On the insect protein BolA, the antibody Fv in this study covers a patch where several helices meet a short loop and the beginning of a strand. The surface mixes proline, glycine and leucine with polar side chains and exposed backbone. All structures here are computer models, and the effects on binding are predictions made by scoring their interfaces, not measurements.

Target sequence: MATRVLRIRTLMQGPLSASHVDIINESHMHGVPPDSETHLKVVVVSPQFDGLSLLKRHQKVQELLKEELESGLHALSIIAKTEAEWAKMSGPVDPSPKCMGGFGK

Starting antibody: VH: EVKLQESGGGLVQPGGSLKLSCATSGFTFSYSNMYWVRQTPEKRLEWVAYINSDGSEKYYPDTVKGRFTISRDNAKNTLYLQMSRLKSEDTAMYYCARFILDTENDYWGQGTTVTVSS VL: DIVLTQSPSSLSASLGDTITITCHASQNILKFLSWYQQKPGNIPKLLIYKASTLKTGVPSRFSGSGSGTGFTLTISSLQPEDIATYYCQQYLSPPLTFGGGTKLEIK

Modelled complex:
Amino acid sequence: MATRVLRIRTLMQGPLSASHVDIINESHMHGVPPDSETHLKVVVVSPQFDGLSLLKRHQKVQELLKEELESGLHALSIIAKTEAEWAKMSGPVDPSPKCMGGFGK
Amino acid sequence: EVKLQESGGGLVQPGGSLKLSCATSGFTFSYSNMYWVRQTPEKRLEWVAYINSDGSEKYYPDTVKGRFTISRDNAKNTLYLQMSRLKSEDTAMYYCARFILDTENDYWGQGTTVTVSS
Amino acid sequence: DIVLTQSPSSLSASLGDTITITCHASQNILKFLSWYQQKPGNIPKLLIYKASTLKTGVPSRFSGSGSGTGFTLTISSLQPEDIATYYCQQYLSPPLTFGGGTKLEIK
Repeated sequence: MATRVLRIRTLMQGPLSASHVDIINESHMHGVPPDSETHLKVVVVSPQFDGLSLLKRHQKVQELLKEELESGLHALSIIAKTEAEWAKMSGPVDPSPKCMGGFGK
Repeated sequence: EVKLQESGGGLVQPGGSLKLSCATSGFTFSYSNMYWVRQTPEKRLEWVAYINSDGSEKYYPDTVKGRFTISRDNAKNTLYLQMSRLKSEDTAMYYCARFILDTENDYWGQGTTVTVSS
Repeated sequence: DIVLTQSPSSLSASLGDTITITCHASQNILKFLSWYQQKPGNIPKLLIYKASTLKTGVPSRFSGSGSGTGFTLTISSLQPEDIATYYCQQYLSPPLTFGGGTKLEIK
């Protein structure tokens, strides 16, 4: 029996090709049991977002999560980033022509 | 323009170890999720490892979990597969691959052969 | 694991024929299925993703259909270069899994 968070992570990692997924359960802020998974924030990094507007990125995520939105996911907040945008946020150092790397050794 | 070139295959005895490499060019390697896929002598295709763009996430099927380790060196644009406690059923052609799933971006190397035999 | 069962395992057809290959998924995979072609001595090449979307450059005689658990690859007007093994592959959830393949021969 997969939780909603696990089902969403799977869809982000598979069909959305996400390299990073963080799913934050915000249900405790809304007068429901804290583990109810009704109010979620999804942070997702994917190469599929390259060249897409923020609206189109959100639409891609919402389309994948349509069944969840119809069956108990009451609120969904989306942060959708490209790999290039994510690299800038996680490393304020601007490397001159060197490749970004070394963290996965 | 996208190139993936595997190396490090060979003949190894059961219980042995081998490290495969995949040199890449023609794309931004540090932005790419990478895969190892193998093809057995019976022509079955099997995914065997995944690593995300910065190496913080790694996944394996149960058939190799605990025996295989995927890694990457983003400074060298190189993907690795460390294989340990090899079994005869690990005999296969091993491909390095770059997939953006649900798109047409699908690139495979030419493969390197691993033979596990007494 | 999501098991993909291809049918038939092999088939022989004449030039100009239309043939159909099926792929059955052990659970609902929505439309997240690809078809690959592997010619003898070559690496696998993507033909179709999203069950029915042709990769750029793939001839229109190839088509895919289906959703859920049942999927079909259709090749019309068979050409000599279509001699290959064809695989389906699901990407709804890890582990990524492949069908057992369908070997196509032209008589």

Numbering is sequential along each chain. Antibody residues are labelled heavy or light, and all others belong to the target. Initially, heavy CDR1 and CDR2 reach Q13, S17, S19, E83 and A84, while heavy CDR3 lies along G14, P15, S17, P47 and Q48. The light chain meets P15 and L64. Each step modifies the running best, which at the outset is this design.

The first step combines heavy S32H and light L30R, at CDR1 positions that have no stable hold on the target. The pair is expected to enhance affinity and becomes the running best. Heavy H32 grazes P47, light R30 hydrogen-bonds to the backbone of L64, and heavy E57 gains a hydrogen bond to Q13. Arginine's long reach to a backbone carbonyl may help, though the two substitutions are not separated.

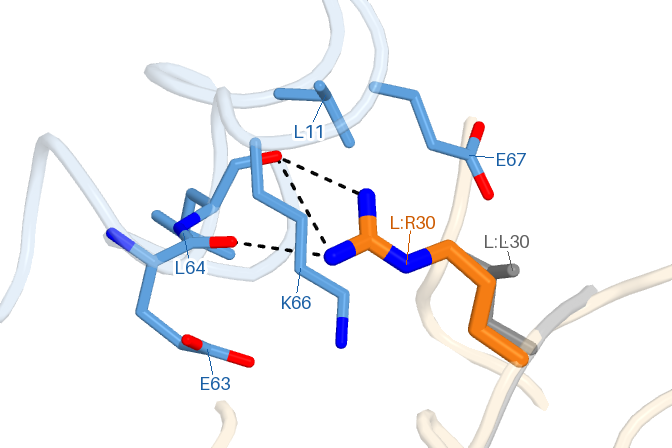
Light L30R near L64, E63 and E67, with the old side chain gray, the new one orange and target residues blue. In every panel, a dashed line is a polar contact in that particular model; the text goes by what most predictions agree on, which may be fewer bonds.

Heavy Y31I and heavy Y59T replace a tyrosine that rests against E83 and A84 and another that hydrogen-bonds to Q13. The variant scores below the running best. Heavy I31 retains only E83, heavy T59 loses touch with the target, and heavy D102 no longer packs on P15. The shorter side chains probably cannot span the same gaps.

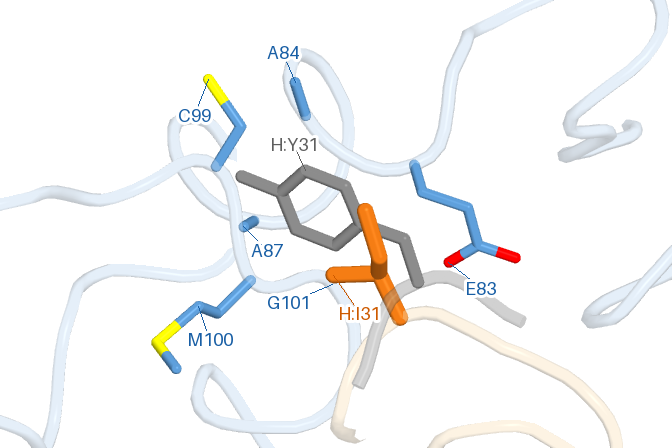
Heavy Y31I beside E83, A84 and A87.

Next, light R30L removes the arginine bonded to the L64 backbone, and light P94L replaces a proline that brushes T10. This design is predicted to bind far more weakly, and its placement is uncertain. Leucine cannot supply the side-chain hydrogen bond, but the starting antibody docks with leucine there, so that loss is an incomplete explanation.

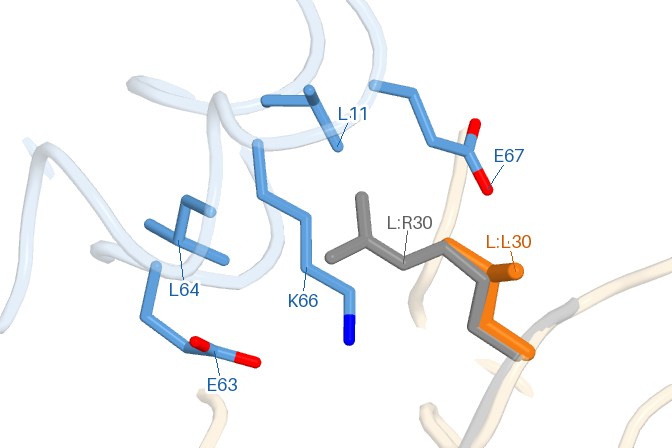
Light R30L overlaid on the earlier pose, near L64, E63 and E67.

Heavy Y31F takes the hydroxyl off the ring lying against E83 and A84. With it comes heavy L101I, at a residue that covers G14 and forms backbone hydrogen bonds with S17 and Q48. The score is essentially unchanged, and the running best stands. Both positions keep their contacts, and heavy I101 adds packing against S17, while light Y91 loses P15. The hydroxyl appears dispensable, and backbone bonds can survive a similar-sized side chain.

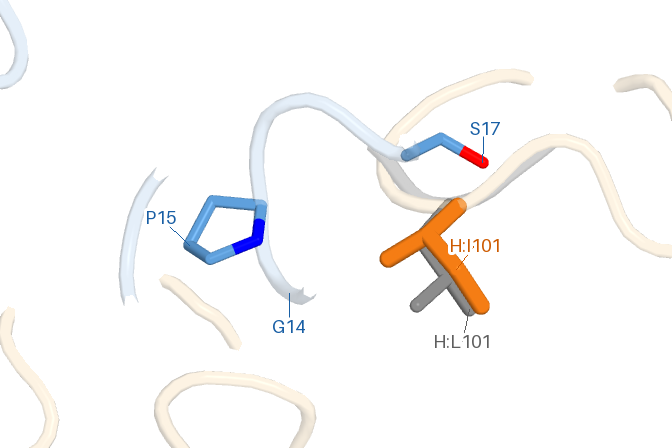
Heavy L101I alongside G14, P15 and S17.

The following step brings together heavy T103L, light R30Y and light S93T. The original residues respectively lean on Q48, bond to the L64 backbone and skim T10. The combination is predicted to destabilize the complex greatly, and no reliable docking emerges. Losing the arginine's bond or crowding Q48 could contribute.

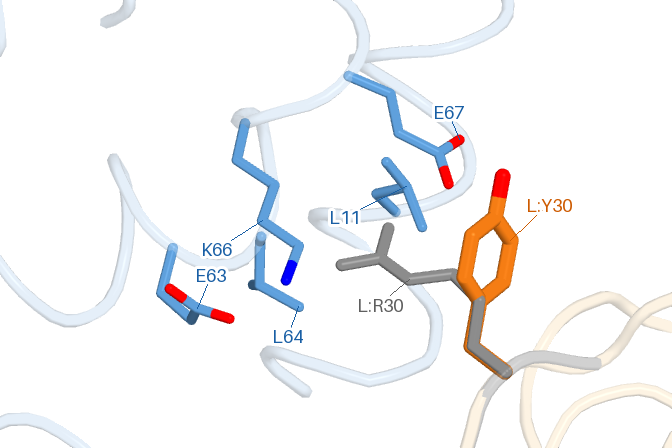
Light R30Y placed on the earlier pose, beside L11, L64 and E67.

Heavy N33T alters an asparagine that hydrogen-bonds to the backbone of S17 and A18 and lies against S19, while light Y91V removes a ring from P15. By the score, the result is far inferior. The model cannot place it with confidence. Both replacements are short and branched near the backbone, so they may fall short of their partners.

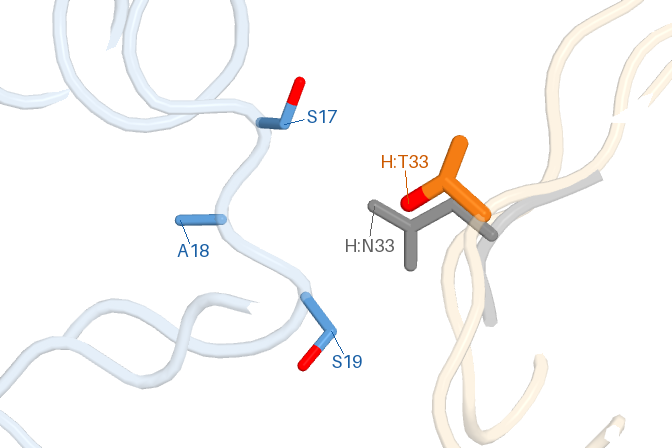
Heavy N33T superimposed on the earlier pose, next to S17, A18 and S19.

Heavy Y31K puts a positive charge where tyrosine covers E83 and A84, and heavy I100F enlarges the residue resting on P47. Together they are expected to reduce affinity sharply, and the binding geometry is left in doubt. Lysine might seem a natural partner for E83, but it gives up a flat packing surface. Phenylalanine may also be too bulky beside P47.

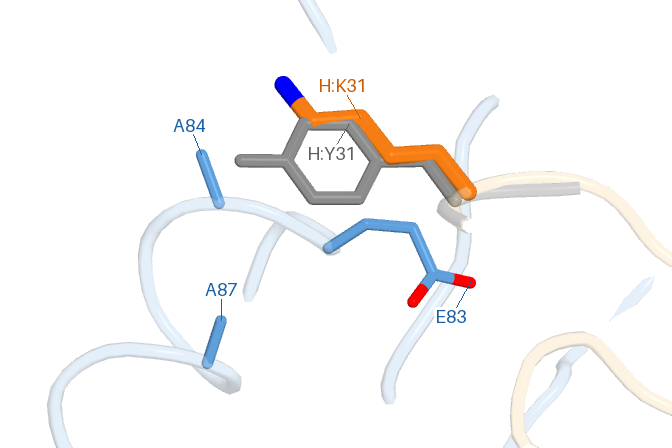
Heavy Y31K near E83, A84 and A87.

Heavy D102N neutralizes an aspartate packed against P15, and light P94L returns at the proline bordering T10. This pair scores above the running best and replaces it. Heavy N102 keeps the packing and adds a hydrogen bond to the P15 backbone, while light L94 makes no lasting contact. An unfavorable approach between light K50 and target K60 also disappears. The amide is a plausible contributor, since it can donate to a carbonyl where a charged aspartate cannot.

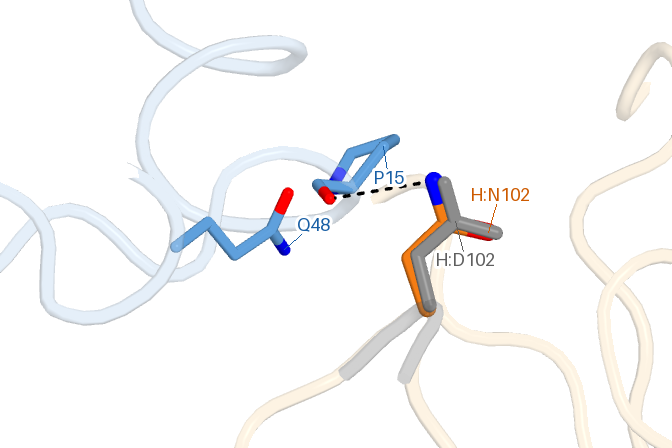
Heavy D102N with P15 and Q48.

In heavy I100Q and light F32L, the residue on P47 turns polar and the ring against P15 and L64 becomes a smaller aliphatic group. Much weaker binding is predicted, with no dependable arrangement of the partners. Both substitutions plausibly erode the nonpolar cover over the target's prolines.

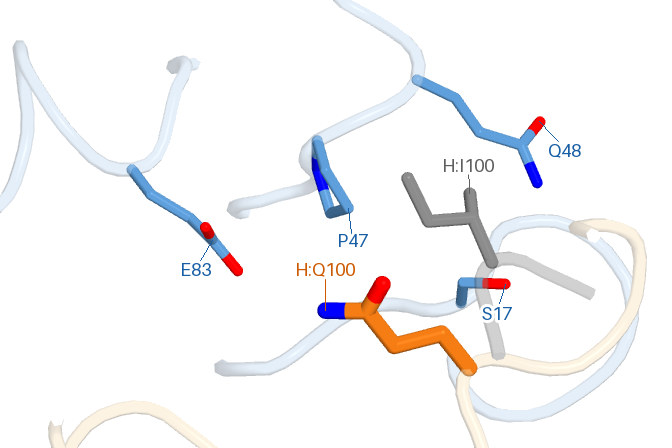
Heavy I100Q among S17, P47 and Q48.

Light R30N shortens the side chain that reaches the L64 backbone, and light Y91I replaces the tyrosine on P15. The design scores far below the running best, and its orientation is unresolved. Asparagine can donate hydrogen bonds but may lack the necessary length, and isoleucine may fit the proline less well.

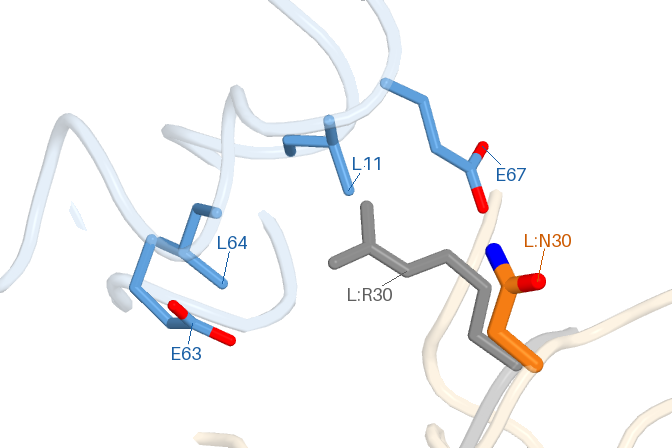
Light R30N laid onto the earlier pose, near E63, L64 and E67.

Light R30N is then tried with heavy S56G, at a serine that only grazes H20, and light Y91F, which preserves the ring on P15. A large drop in affinity is expected, again without a trustworthy model of the complex. Keeping the ring is not sufficient here, which casts suspicion on losing the arginine, although a more flexible heavy CDR2 could also matter.

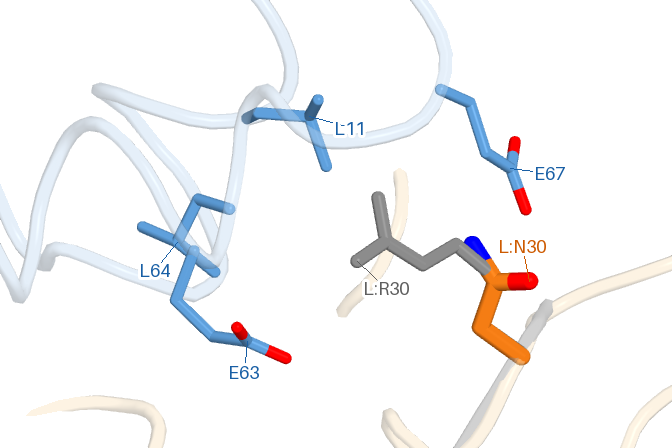
Light R30N set on the earlier pose, with L11, L64 and E67.

Heavy Y50E and light L92V change residues with only glancing contacts, the first with A18 and S19, the second with T10, L11, G14 and P15. The substitutions are predicted to destabilize the complex severely. The antibody shifts, with heavy E50 and heavy E57 forming salt bridges to R9, heavy E50 bonding to Q13, and heavy Y59 meeting L6. Light V92 still contributes little contact. Meanwhile heavy Y31 leaves E83 and A84, and heavy N33 loses its bond to S17. The new charge pairs apparently do not repay the loss of the original fit.

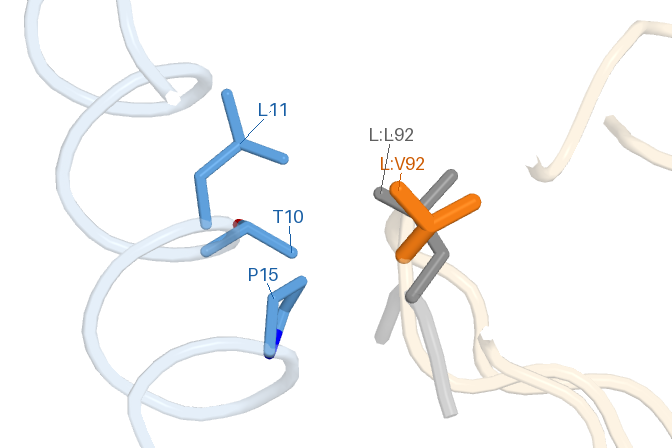
Light L92V near T10, L11 and P15.

Heavy N33R, heavy N52H and heavy L101Y enlarge residues that bond to the target's backbone: at S17 and A18, at S19, and at S17 and Q48, respectively. The variant is far inferior by the score and has no well-defined binding mode. Such bonds require close approach, which larger side chains probably obstruct.

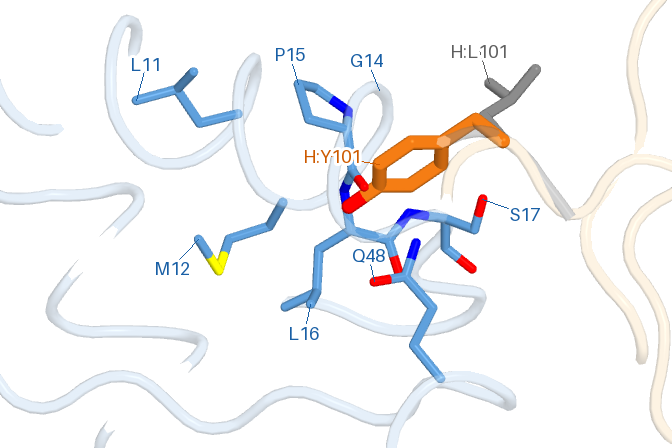
Heavy L101Y overlaid on the earlier pose, by G14, P15, S17 and Q48.

Heavy F99L, heavy N105D and light P95E all affect CDR3 residues without persistent target contacts. The resulting antibody is predicted to bind more tightly and is carried forward. None of the new side chains engages the target steadily, but heavy I100 now packs against Q48 and light L94 against Q13. Hydrogen bonds from heavy N33 to A18 and heavy N102 to P15 are lost. The loops may be settling differently, though the contacts do not clearly explain the gain.

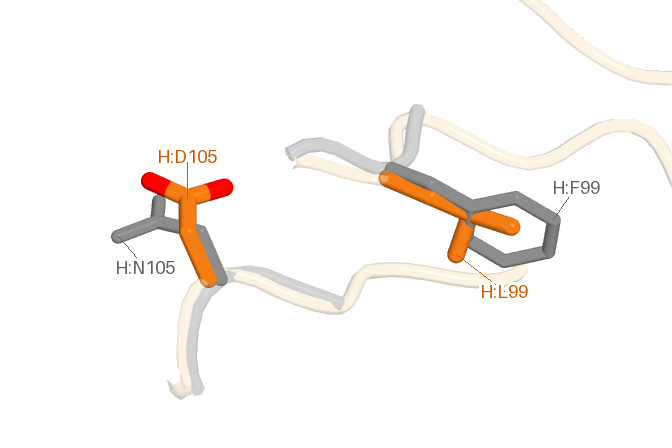
Heavy F99L and heavy N105D, with no target residue near enough to be drawn.

Heavy I100M changes the residue against P47 and Q48, and light Y91H offers P15 a smaller ring. Predicted affinity stays about level, so the running best is retained. Heavy M100 preserves the packing, light H91 only brushes G14 and P15, and light F32 gains contact with L11. Flexible, nonpolar methionine seems an adequate stand-in for isoleucine.

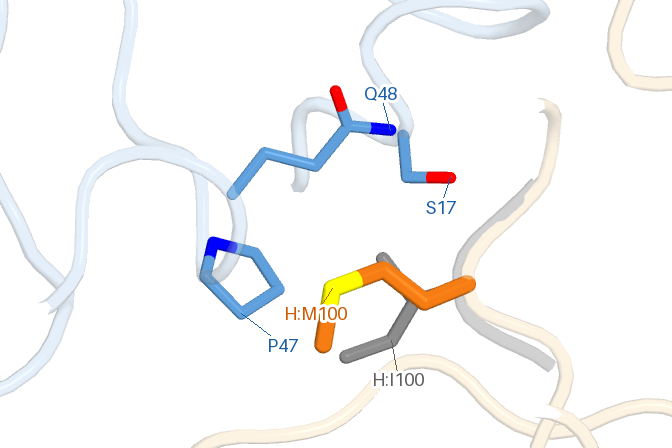
Heavy I100M next to P47, Q48 and S17.

Heavy Y31L and light Y91L remove the rings on E83 and A84 and on P15, while light S93R lengthens a residue skirting T10 and G14. This set scores well below the running best, a large decline. Heavy L31 keeps its contacts, light R93 packs on T10 and light L92 on P15, but light L91 makes only marginal contact. Heavy S53 and heavy E57 lose their bonds to S19 and Q13, and heavy I100 leaves Q48. The added packing seems to come at the expense of the heavy chain's fit.

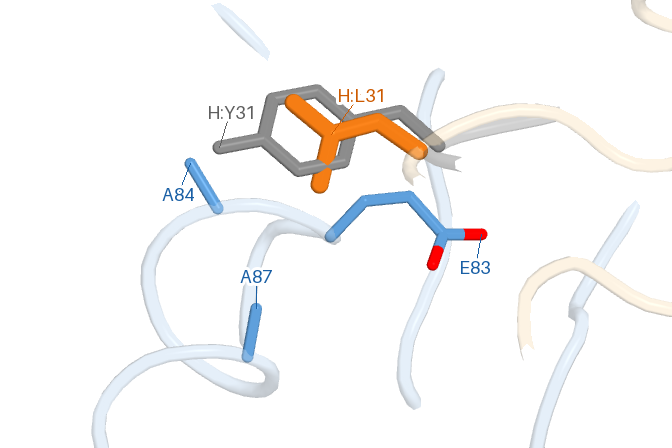
Heavy Y31L against E83, A84 and A87.

Heavy D54Y enlarges an aspartate at the fringe of H20, and light L94H replaces the leucine against Q13. The pair is expected to reduce affinity. Yet heavy Y54 packs on S19 and W86 and hydrogen-bonds to E83, and light H94 still meets Q13. These contacts leave the decline unexplained.

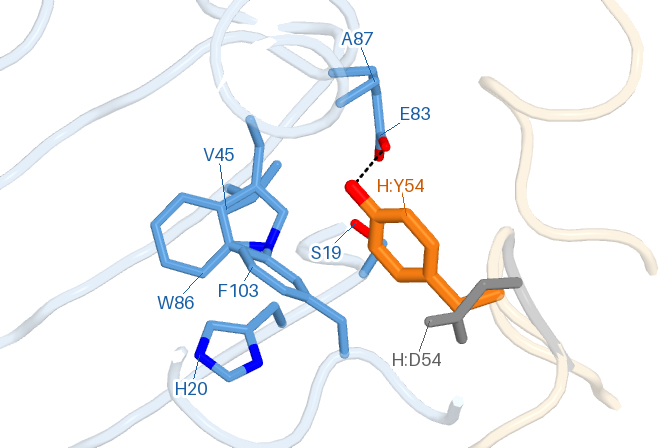
Heavy D54Y near S19, H20, E83 and W86.

Heavy N52Q lengthens the asparagine that packs on S19 and bonds to its backbone, and light F32V shrinks the side chain on P15 and L64. The complex is predicted to be greatly destabilized. The antibody moves, neither new residue holds the target, and heavy N33 and heavy S53 lose their bonds to S17, S19 and E83. One replacement is probably too long for its site and the other too small.

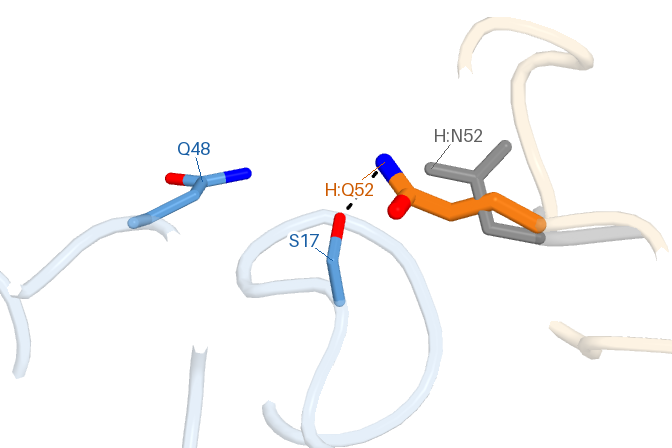
Heavy N52Q with S17 and Q48, the earlier antibody superimposed on the new pose.

The best design overall carries heavy S32H, F99L, D102N and N105D, with light L30R, P94L and P95E. It scores far above the starting antibody, and its interface is modelled with confidence.

Final antibody: VH: EVKLQESGGGLVQPGGSLKLSCATSGFTFSYHNMYWVRQTPEKRLEWVAYINSDGSEKYYPDTVKGRFTISRDNAKNTLYLQMSRLKSEDTAMYYCARLILNTEDDYWGQGTTVTVSS VL: DIVLTQSPSSLSASLGDTITITCHASQNIRKFLSWYQQKPGNIPKLLIYKASTLKTGVPSRFSGSGSGTGFTLTISSLQPEDIATYYCQQYLSLELTFGGGTKLEIK

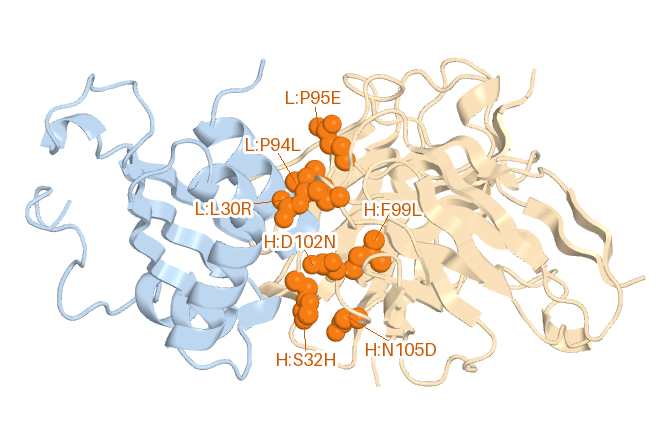
The final complex, with the target pale blue, the antibody pale orange and side chains that differ from the start as orange spheres.

Because the substitutions come in groups, the preferences at individual positions remain inferences. The predictions favor a close fit to the backbone from S17 to S19, with compact asparagines at heavy 33 and 52 and leucine or isoleucine at heavy 101. Around P15 they favor rings at light 32 and 91 and a neutral amide at heavy 102. P47 and Q48 suit isoleucine or methionine at heavy 100, with threonine retained at heavy 103.

Toward the edges, the models prefer tyrosine or phenylalanine at heavy 31 over E83 and A84, and arginine at light 30 reaching the L64 backbone. Heavy S53 bonds to S19 and E83, while Q13 is met by heavy E57, heavy Y59 and light L94. The predictions argue against crowding the backbone contacts, exchanging the rings for aliphatic side chains, replacing the arginine, or gaining salt bridges to R9 at the cost of the established pose.